# Fitting a nanobody to an acidic, aromatic patch

The site on this target, a CdiI immunity protein domain-containing protein from Curtobacterium, posed a mixed chemical problem. Acidic side chains, which are costly to strip of water, lay beside aromatic rings and a proline, which favor burial. A binder had to accommodate both on the same short stretch of chain.

Target sequence, possibly a single domain of the protein: MEDEDFYREVIRRAPRTTSLLGVEFNLDWQFDWPDAESVLVQDLDDAPLRDNEVLQTELDYLLNVLGTDSSVDDFFTYIDSGLDPLAETGQTSRTWLIGLRDRAARNVRNGDPVERGQTGEVL

Starting nanobody: QVQLQESGGGSVQAGGSLTLSCAASGYTISGKLMGWFRQAPGKENEGVAAINWSGDRTTYADSVKGRFTISRDNAKDTVYLRMNSLKPEDTAIYYCASALGGRLRDSPDSYWGQGTQVTVSS

The predicted pose of the binder on its target:
């Protein structure tokens, strides 16, 4: 009961991140995606600046309230995430989330991918 | 011209075995996610097995775990599905598929074979 109320509050505060972790990385995600990197390229690197701003804010909150790898693992279980950061990258789950937050922050600093001309084409 | 061609389908009795092959032509499977999917009459397409580009990760539907094995031979541009202990509920058209670099299902950038029928009778 107490844990249920906590997880519901976490989801309410971090809805976009919860959708990435539990819906994009659903229990069957590996039938559609070759690796987690491919998901992150689409959902962060190629996503609008605003999506990365939201993710950065939500991940700052999430990392504050999920202070251990065990707490992150329990949250992943609660949302039925199919993501296993150890299997994907060798990183513990909280370390992987820190990396995700840093990736979102880097994308915010670098700006909207549509306006950056990502192909490196010279005009 | 990219083609994925399935083979090895057919009819077997329950408890039997089949091995499906998916040969790519005009296309190298190296570096690509490969998957087997199936569709039974009146049912939705479902994932059966998937294997990443190196072969070091495989994924199976719960209904086939322990009975089916996916493997790949990148030198031959071929993916296999070994199906043991077949059951009538495994009856379906089996499709091989490959993603170019994005999501496999519901993506215009994916290649799909024409399918091969597997029929398992009691």
């Amino acid at each position: 009961m107490e844990d249920e109320d906590f997880y519901r509050e976490v989801i309410r505060r971090a809805p976009r991140t919860t959708s990435l972790l539990g819906v994009e990385f659903n229990l069957d995600w590996q039938f559609d995606w070759p690796d987690a990197e491919s998901v992150l390229v689409q959902d962060l690197d190629d996503a609008p600046l605003r999506d990365n701003e939201v993710l950065q804010t939500e991940l700052d909150y999430l990392l504050n309230v999920l202070g251990t790898d065990s707490s992150v693992d329990d949250f992943f279980t609660y949302i039925d995430s199919g993501l296993d950061p150890l299997a994907e990258t060798g990183q513990t789950s909280r370390t992987w989330l820190i990396g995700l937050r840093d990736r979102a922050a880097r994308n915010v600093r670098n700006g909207d991918p549509v306006e950056r001309g990502q192909t490196g084409e010279v005009l | 011209q990219v083609q994925l061609q399935e083979s090895g389908g057919g009819s077997v009795q329950a408890g039997g075995s089949l091995t499906l092959s998916c040969a790519a032509s005009g296309y190298t499977i190296s570096g690509k996610l490969m998957g087997w999917f199936r569709q039974a009459p009146g049912k939705e397409n479902e994932g059966v097995a998937a294997i990443n580009w190196s072969g070091d990760r495989t994924t199976y539907a719960d209904s086939v775990k322990g009975r089916f094995t996916i493997s790949r031979d990148n030198a031959k541009d071929t993916v296999y599905l070994r199906m043991n202990s077949l059951k009538p509920e495994d009856t379906a058209i089996y499709y091989c598929a490959s993603a170019l670099g994005g999501r496999l299902r519901d993506s215009p950038d994916s290649y799909w074979g024409q399918g091969t029928q597997v029929t398992v009778s009691s």

Residues are numbered sequentially along each chain, not by an antibody scheme. All structures and outcomes came from computation, and none was measured experimentally.

The site centered on the target's helical Gln30, Phe31 and Asp32 and the loop residues Trp33 and Pro34. The binder's Leu33 in CDR1 lay across this stretch, while its framework Phe37 and CDR2 Ala50 met the Phe31 ring. In CDR3, Arg103, Leu104 and Arg105 gathered around the target's Asp32. Each trial swapped binder residues in the baseline, the best design up to that point.

## Trial 1: Ala50Ser + Arg57Tyr

Once Ala50Ser + Arg57Tyr was made, the predicted interaction was severely undermined, and no reliable placement emerged. In CDR2, Ala50 had rested on the target's Phe31, while Arg57 had touched its Gln30, hydrogen-bonded to its Pro34 backbone and formed a salt bridge with its Glu88. A hydroxyl beside the ring or a bulky, uncharged residue at 57 could have been responsible.

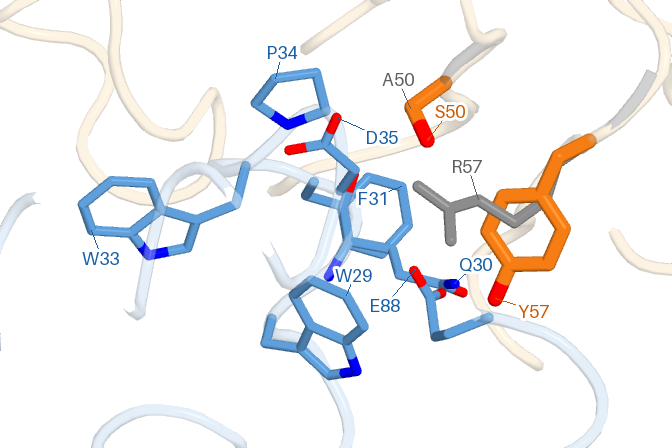
Arg57Tyr and Ala50Ser overlaid on the earlier pose near target Phe31, Pro34 and Glu88, with old side chains gray, new ones orange and target residues blue. Only one of the repeated predictions is pictured each time, with dashes for its possible hydrogen bonds; the text counts only contacts that most of the models share.

## Trial 2: Leu33Asp + Thr59Leu + Arg105Gln

After Leu33Asp + Thr59Leu + Arg105Gln, the computed affinity was far lower, with no dependable binding geometry. Leu33 had covered the target's Asp32, Trp33 and Pro34, so aspartate there probably set acid against acid. The other swaps removed the groups behind Thr59's hydrogen bond to target Gln30 and Arg105's salt bridge to target Asp32.

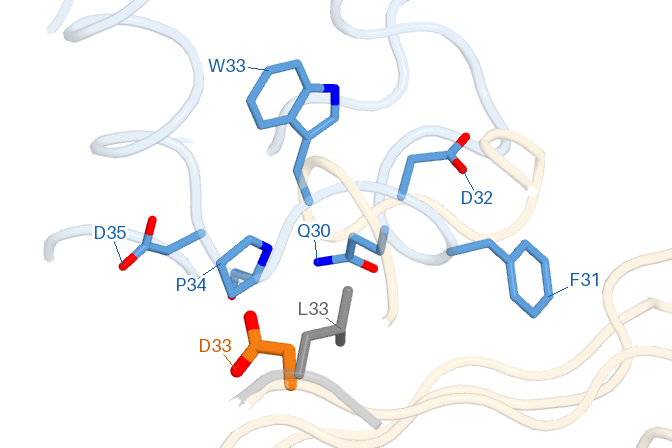
Leu33Asp superimposed on the earlier pose beside target Asp32, Trp33 and Pro34.

## Trial 3: Leu33Asp + Leu104Ile + Arg105Ser

When Leu33Asp + Leu104Ile + Arg105Ser was applied, contact with the target was expected to weaken sharply. Leu104 had shared a backbone hydrogen bond with the target's Asp32, but the variant's contacts could not be resolved. Adding an acid while removing an arginine near Asp32 again suggested an electrostatic penalty, though no swap was isolated.

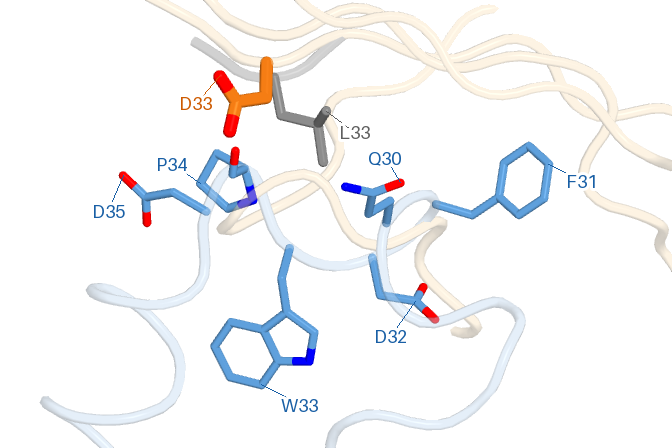
Leu33Asp placed on the earlier pose, with target residues Gln30 through Asp35.

## Trial 4: Trp53Lys + Arg57Gly + Arg103Leu

Basically, Trp53Lys + Arg57Gly + Arg103Leu pushed predicted binding steeply downward, leaving the complex ill-defined. Trp53 in CDR2 had leaned on the target's Pro34, and Arg103 had lain against its Trp33 while pairing with its Asp32. Leucine could supply nonpolar surface but no charge, and glycine at 57 gave up another salt bridge.

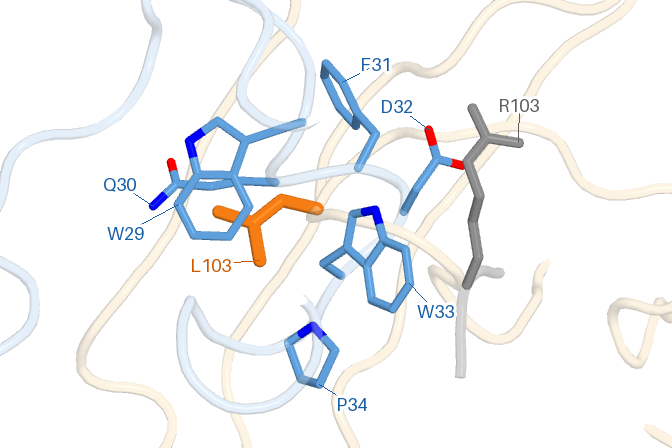
Arg103Leu overlaid on the earlier pose near target Asp32 and Trp33.

## Trial 5: Leu33Val + Asn52Ile + Arg103Leu

Once Leu33Val + Asn52Ile + Arg103Leu was made, the modelled interaction was badly undermined, and docking became uncertain. Asn52 in CDR2 had only grazed the target's Pro34. Likelier causes were valine's shorter reach toward the target's rings and the loss of Arg103's charge, but their shares could not be separated.

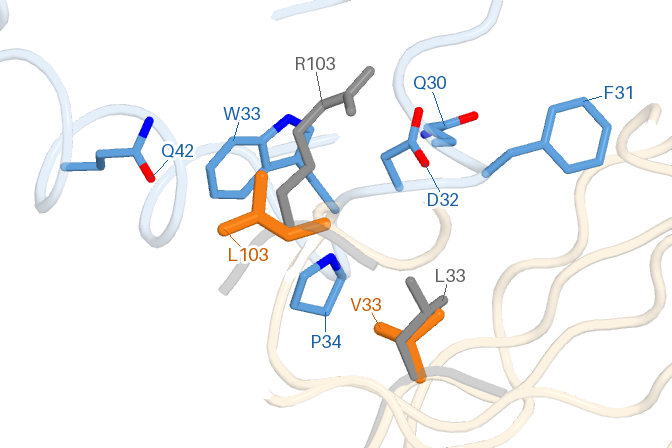
Arg103Leu and Leu33Val superimposed on the earlier pose around target Asp32, Trp33 and Pro34.

## Trial 6: Leu104Val

After Leu104Val, the predicted affinity was much lower, and the binder found no convincing position. Leu104 had both nestled against the target's Asp32 and hydrogen-bonded to it, backbone to backbone. Valine retained the necessary backbone atoms, so its smaller side chain may have supported the loop less well.

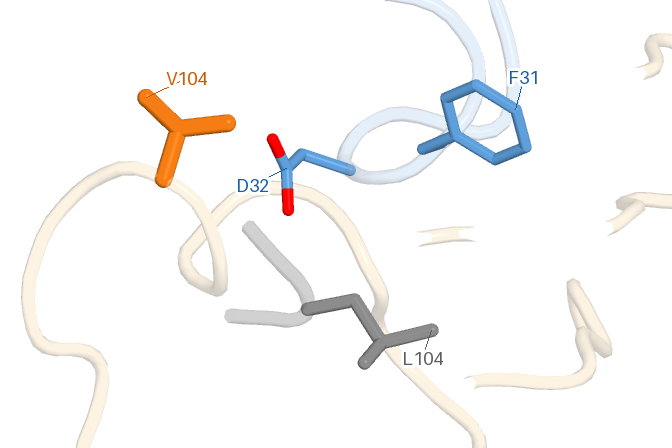
Leu104Val placed on the earlier pose beside target Phe31 and Asp32.

## Trial 7: Gly102Phe + Leu104Thr

When Gly102Phe + Leu104Thr was applied, contact was expected to weaken greatly, with no trustworthy arrangement of the chains. Gly102 in CDR3 had just brushed the target's Asp32 and Trp33, and a phenyl ring may have crowded that approach. Threonine also shortened the side chain at 104, as valine had.

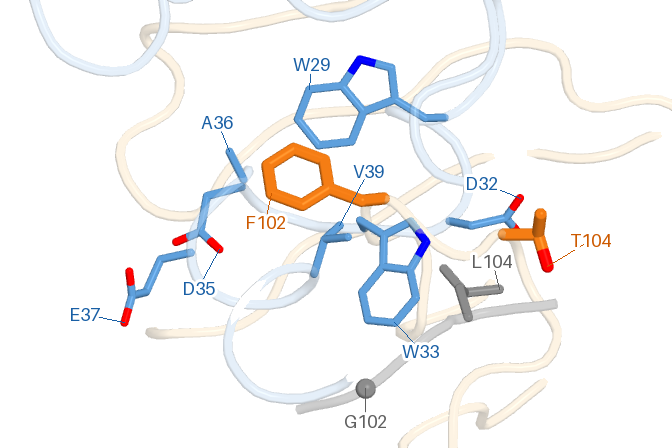
Leu104Thr and Gly102Phe overlaid on the earlier pose near target Asp32 and Trp33.

## Trial 8: Trp53Asn + Arg57Tyr

Basically, Trp53Asn + Arg57Tyr pushed computed binding far downward and left the orientation unresolved. Both original residues had engaged the target's Pro34, and Arg57 had also reached its Glu88. Tyrosine at 57 was shared with the first trial, making it a suspect without proving it the cause.

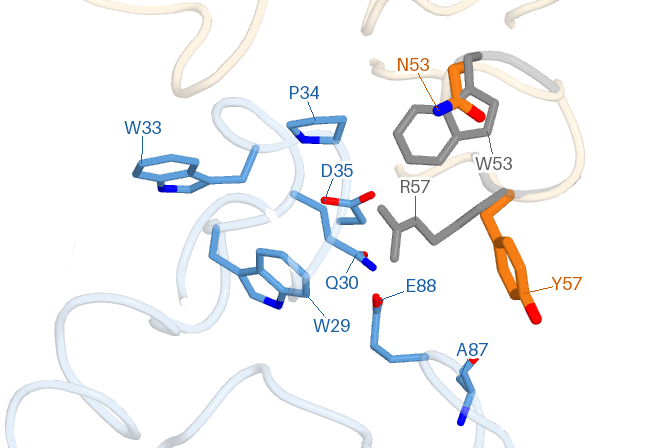
Arg57Tyr and Trp53Asn superimposed on the earlier pose near target Pro34 and Glu88.

## Trial 9: Gly102His

Once Gly102His was made, the predicted interaction was heavily undermined, and no credible complex formed. This swap stood alone, although the glycine had made only glancing contact with the target's Asp32 and Trp33. The position probably lacked room for a ring or needed a backbone shape that glycine adopts easily.

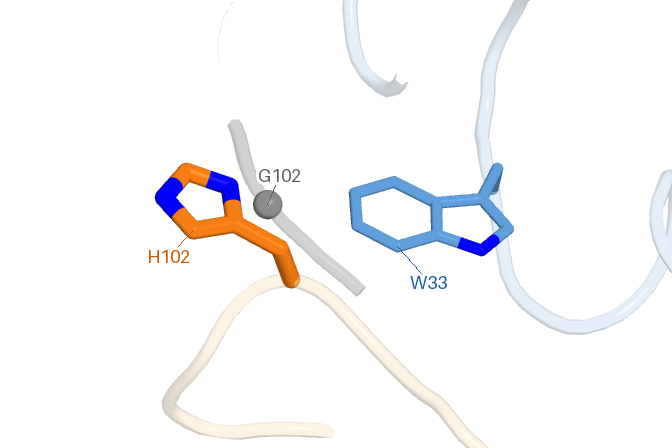
Gly102His beside the target's Trp33.

## Trial 10: Ser107Asn

After Ser107Asn, the predicted affinity was higher, and this variant became the baseline. Neither residue at this CDR3 position touched the target consistently, so the contacts did not explain the gain. An indirect effect on loop shape was possible.

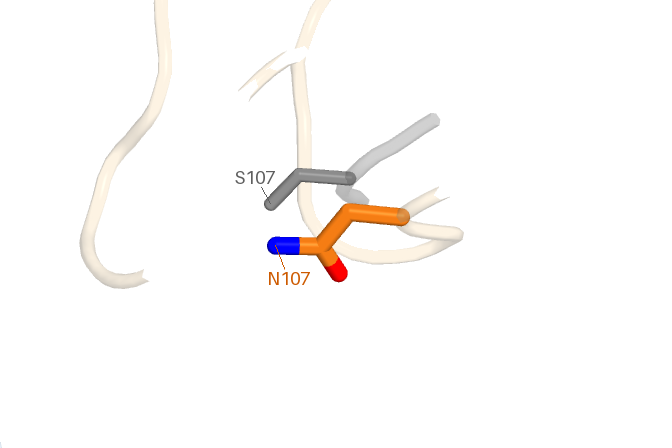
Ser107Asn, with no target residue close enough to be drawn.

## Trial 11: Arg57Trp

When Arg57Trp was applied to the new baseline, contact was expected to weaken drastically. Arg57 had hydrogen-bonded to the backbone of the target's Pro34, whereas the variant could not be placed reliably. Together with the tyrosine variants, this suggested that a rigid aromatic ring fitted poorly where flexible arginine had lain.

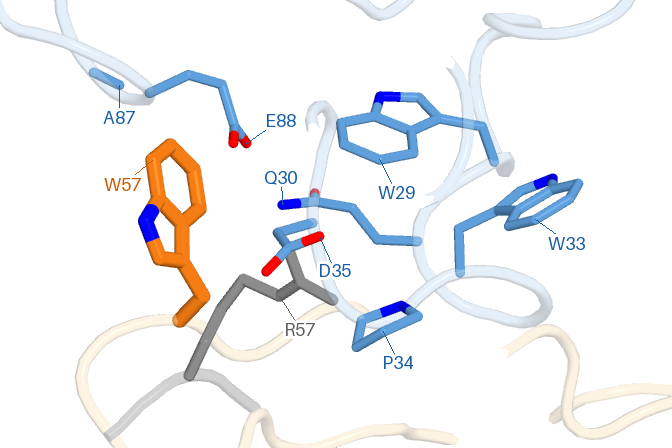
Arg57Trp near target Pro34, Asp35 and Glu88.

## Trial 12: Leu33Phe + Trp53Gly + Asn107Ser

Basically, Leu33Phe + Trp53Gly + Asn107Ser pushed predicted binding upward, and all three swaps entered the baseline. The binder's Phe33 kept leucine's contacts with target Asp32, Trp33 and Pro34 and also reached target Phe31. Gly53 surrendered tryptophan's contacts with target Pro34 and Asp35, while position 107 still made no lasting contact. Fuller coverage of the aromatic patch was the most plausible source of the gain, although Leu33Phe was not tested alone.

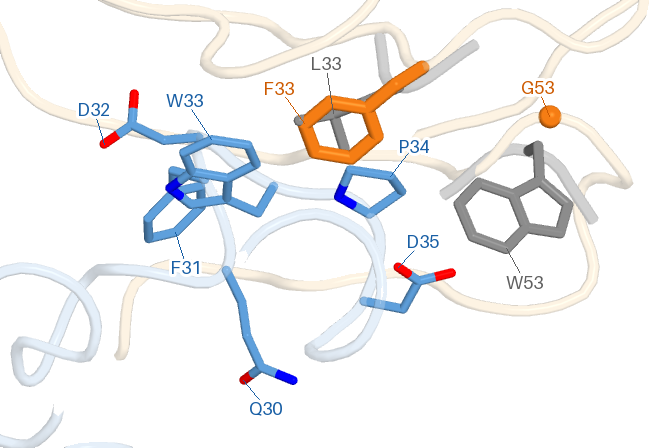
Leu33Phe and Trp53Gly alongside target residues Gln30 through Asp35.

## Trial 13: Arg57Ser + Leu104Ile

Once Arg57Ser + Leu104Ile was made, the modelled interaction stayed about as it was in the baseline, and neither swap was kept. Ser57 lost the salt bridge to target Glu88, but the binder's Arg105 gained one with target Asp28, perhaps compensating. Ile104 preserved both the backbone hydrogen bond and the close fit to target Asp32.

Arginine at 57 was therefore dispensable in this setting. Isoleucine branches near the backbone just as valine does, so size seemed a better explanation than branching for the valine result, although the baseline had also changed.

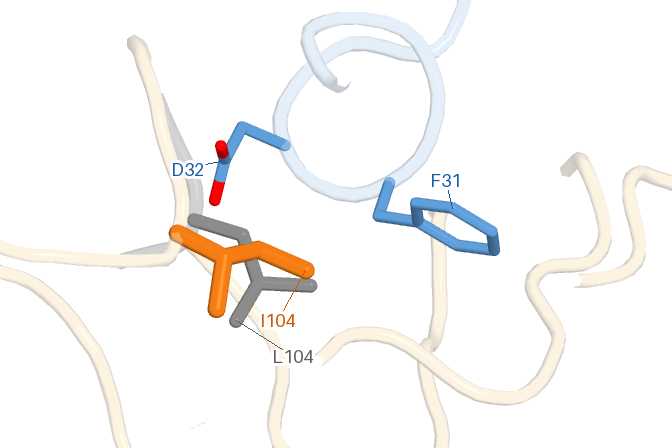
Leu104Ile beside target Phe31 and Asp32.

## Trial 14: Gly53Asp + Ser107Asn

After Gly53Asp + Ser107Asn, the computed affinity was higher, and the pair was carried forward. Neither position held a steady target contact before or after, leaving the gain unexplained at the interface. Asn107 had helped on its own earlier and may have done so again, while Asp53 was at least tolerated.

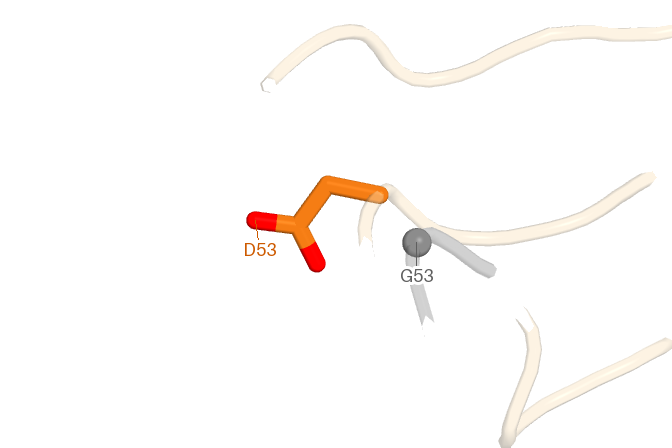
Gly53Asp, with no target residue near enough to appear.

## Trial 15: Thr59Leu + Gly102Val + Arg103Ser

When Thr59Leu + Gly102Val + Arg103Ser was applied, contact was expected to weaken severely, and no clear docking remained. Arg103 had formed salt bridges with the target's Glu24 and Asp32 and lain along its Trp33, roles that serine could not fill. The other swaps added bulk where Thr59 had met target Gln30 and Phe31 and where Gly102 had skimmed target Asp32, Trp33 and Gln42. Any of these could have contributed.

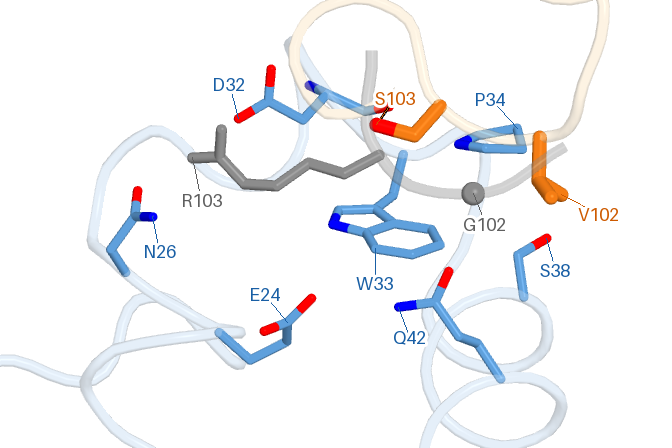
Arg103Ser and Gly102Val near target Glu24, Asp32, Trp33 and Gln42.

## Trial 16: Phe33Trp + Ala50Ile

Basically, Phe33Trp + Ala50Ile pushed predicted binding sharply downward, with no believable fit to the target. The binder's Phe33 and Ala50 had both pressed against the target's Phe31. Enlarging them together probably overfilled the space around that ring, though either alone might have been enough.

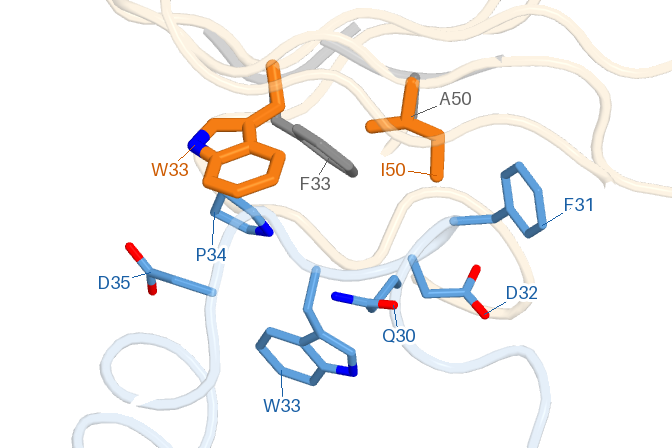
Phe33Trp and Ala50Ile overlaid on the earlier pose around target Phe31, Trp33 and Pro34.

## What this target wanted from a binder

The best design came from trial 14 and differed from the start by Leu33Phe + Trp53Asp + Ser107Asn. It was predicted to bind far better than the start, with moderate confidence in the modelled interface.

Final nanobody: QVQLQESGGGSVQAGGSLTLSCAASGYTISGKFMGWFRQAPGKENEGVAAINDSGDRTTYADSVKGRFTISRDNAKDTVYLRMNSLKPEDTAIYYCASALGGRLRDNPDSYWGQGTQVTVSS

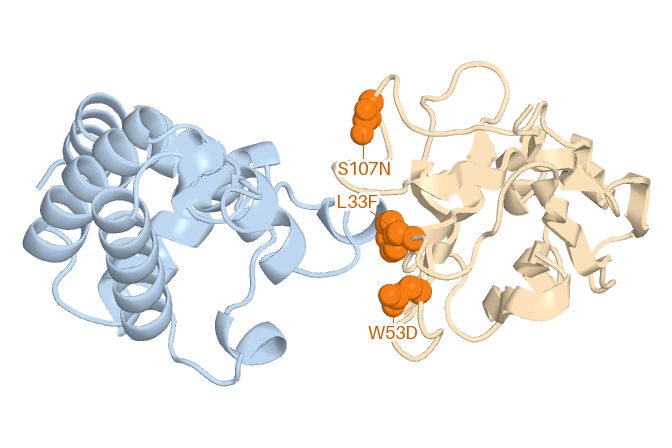
The final complex, with the target pale blue, the binder pale orange and side chains differing from the start as orange spheres.

The predictions favored a fitted nonpolar surface over the target's Phe31, Trp33 and Pro34. The binder's Phe33 spanned that patch, while Phe37, a small Ala50 and Thr59 surrounded the Phe31 ring. They also favored positive charge around the target's Asp32, supplied by Arg103 and Arg105, although neither was swapped alone. Between those arginines, a leucine-sized residue at 104 hydrogen-bonded through its backbone, and just before them, glycine was preferred at 102.

At the edge, the binder's Arg57 reached the target's Glu88 and Pro34 backbone, but serine was accepted in one combination. Position 53 did not need tryptophan, and Asn107 was favored without any steady contact.

The clearest things to avoid, from single swaps, were tryptophan at 57, histidine at 102 and valine at 104. More tentatively, the predictions argued against an acid at 33, removal of the CDR3 arginines beside the target's Asp32, and enlarging Phe33 and Ala50 together.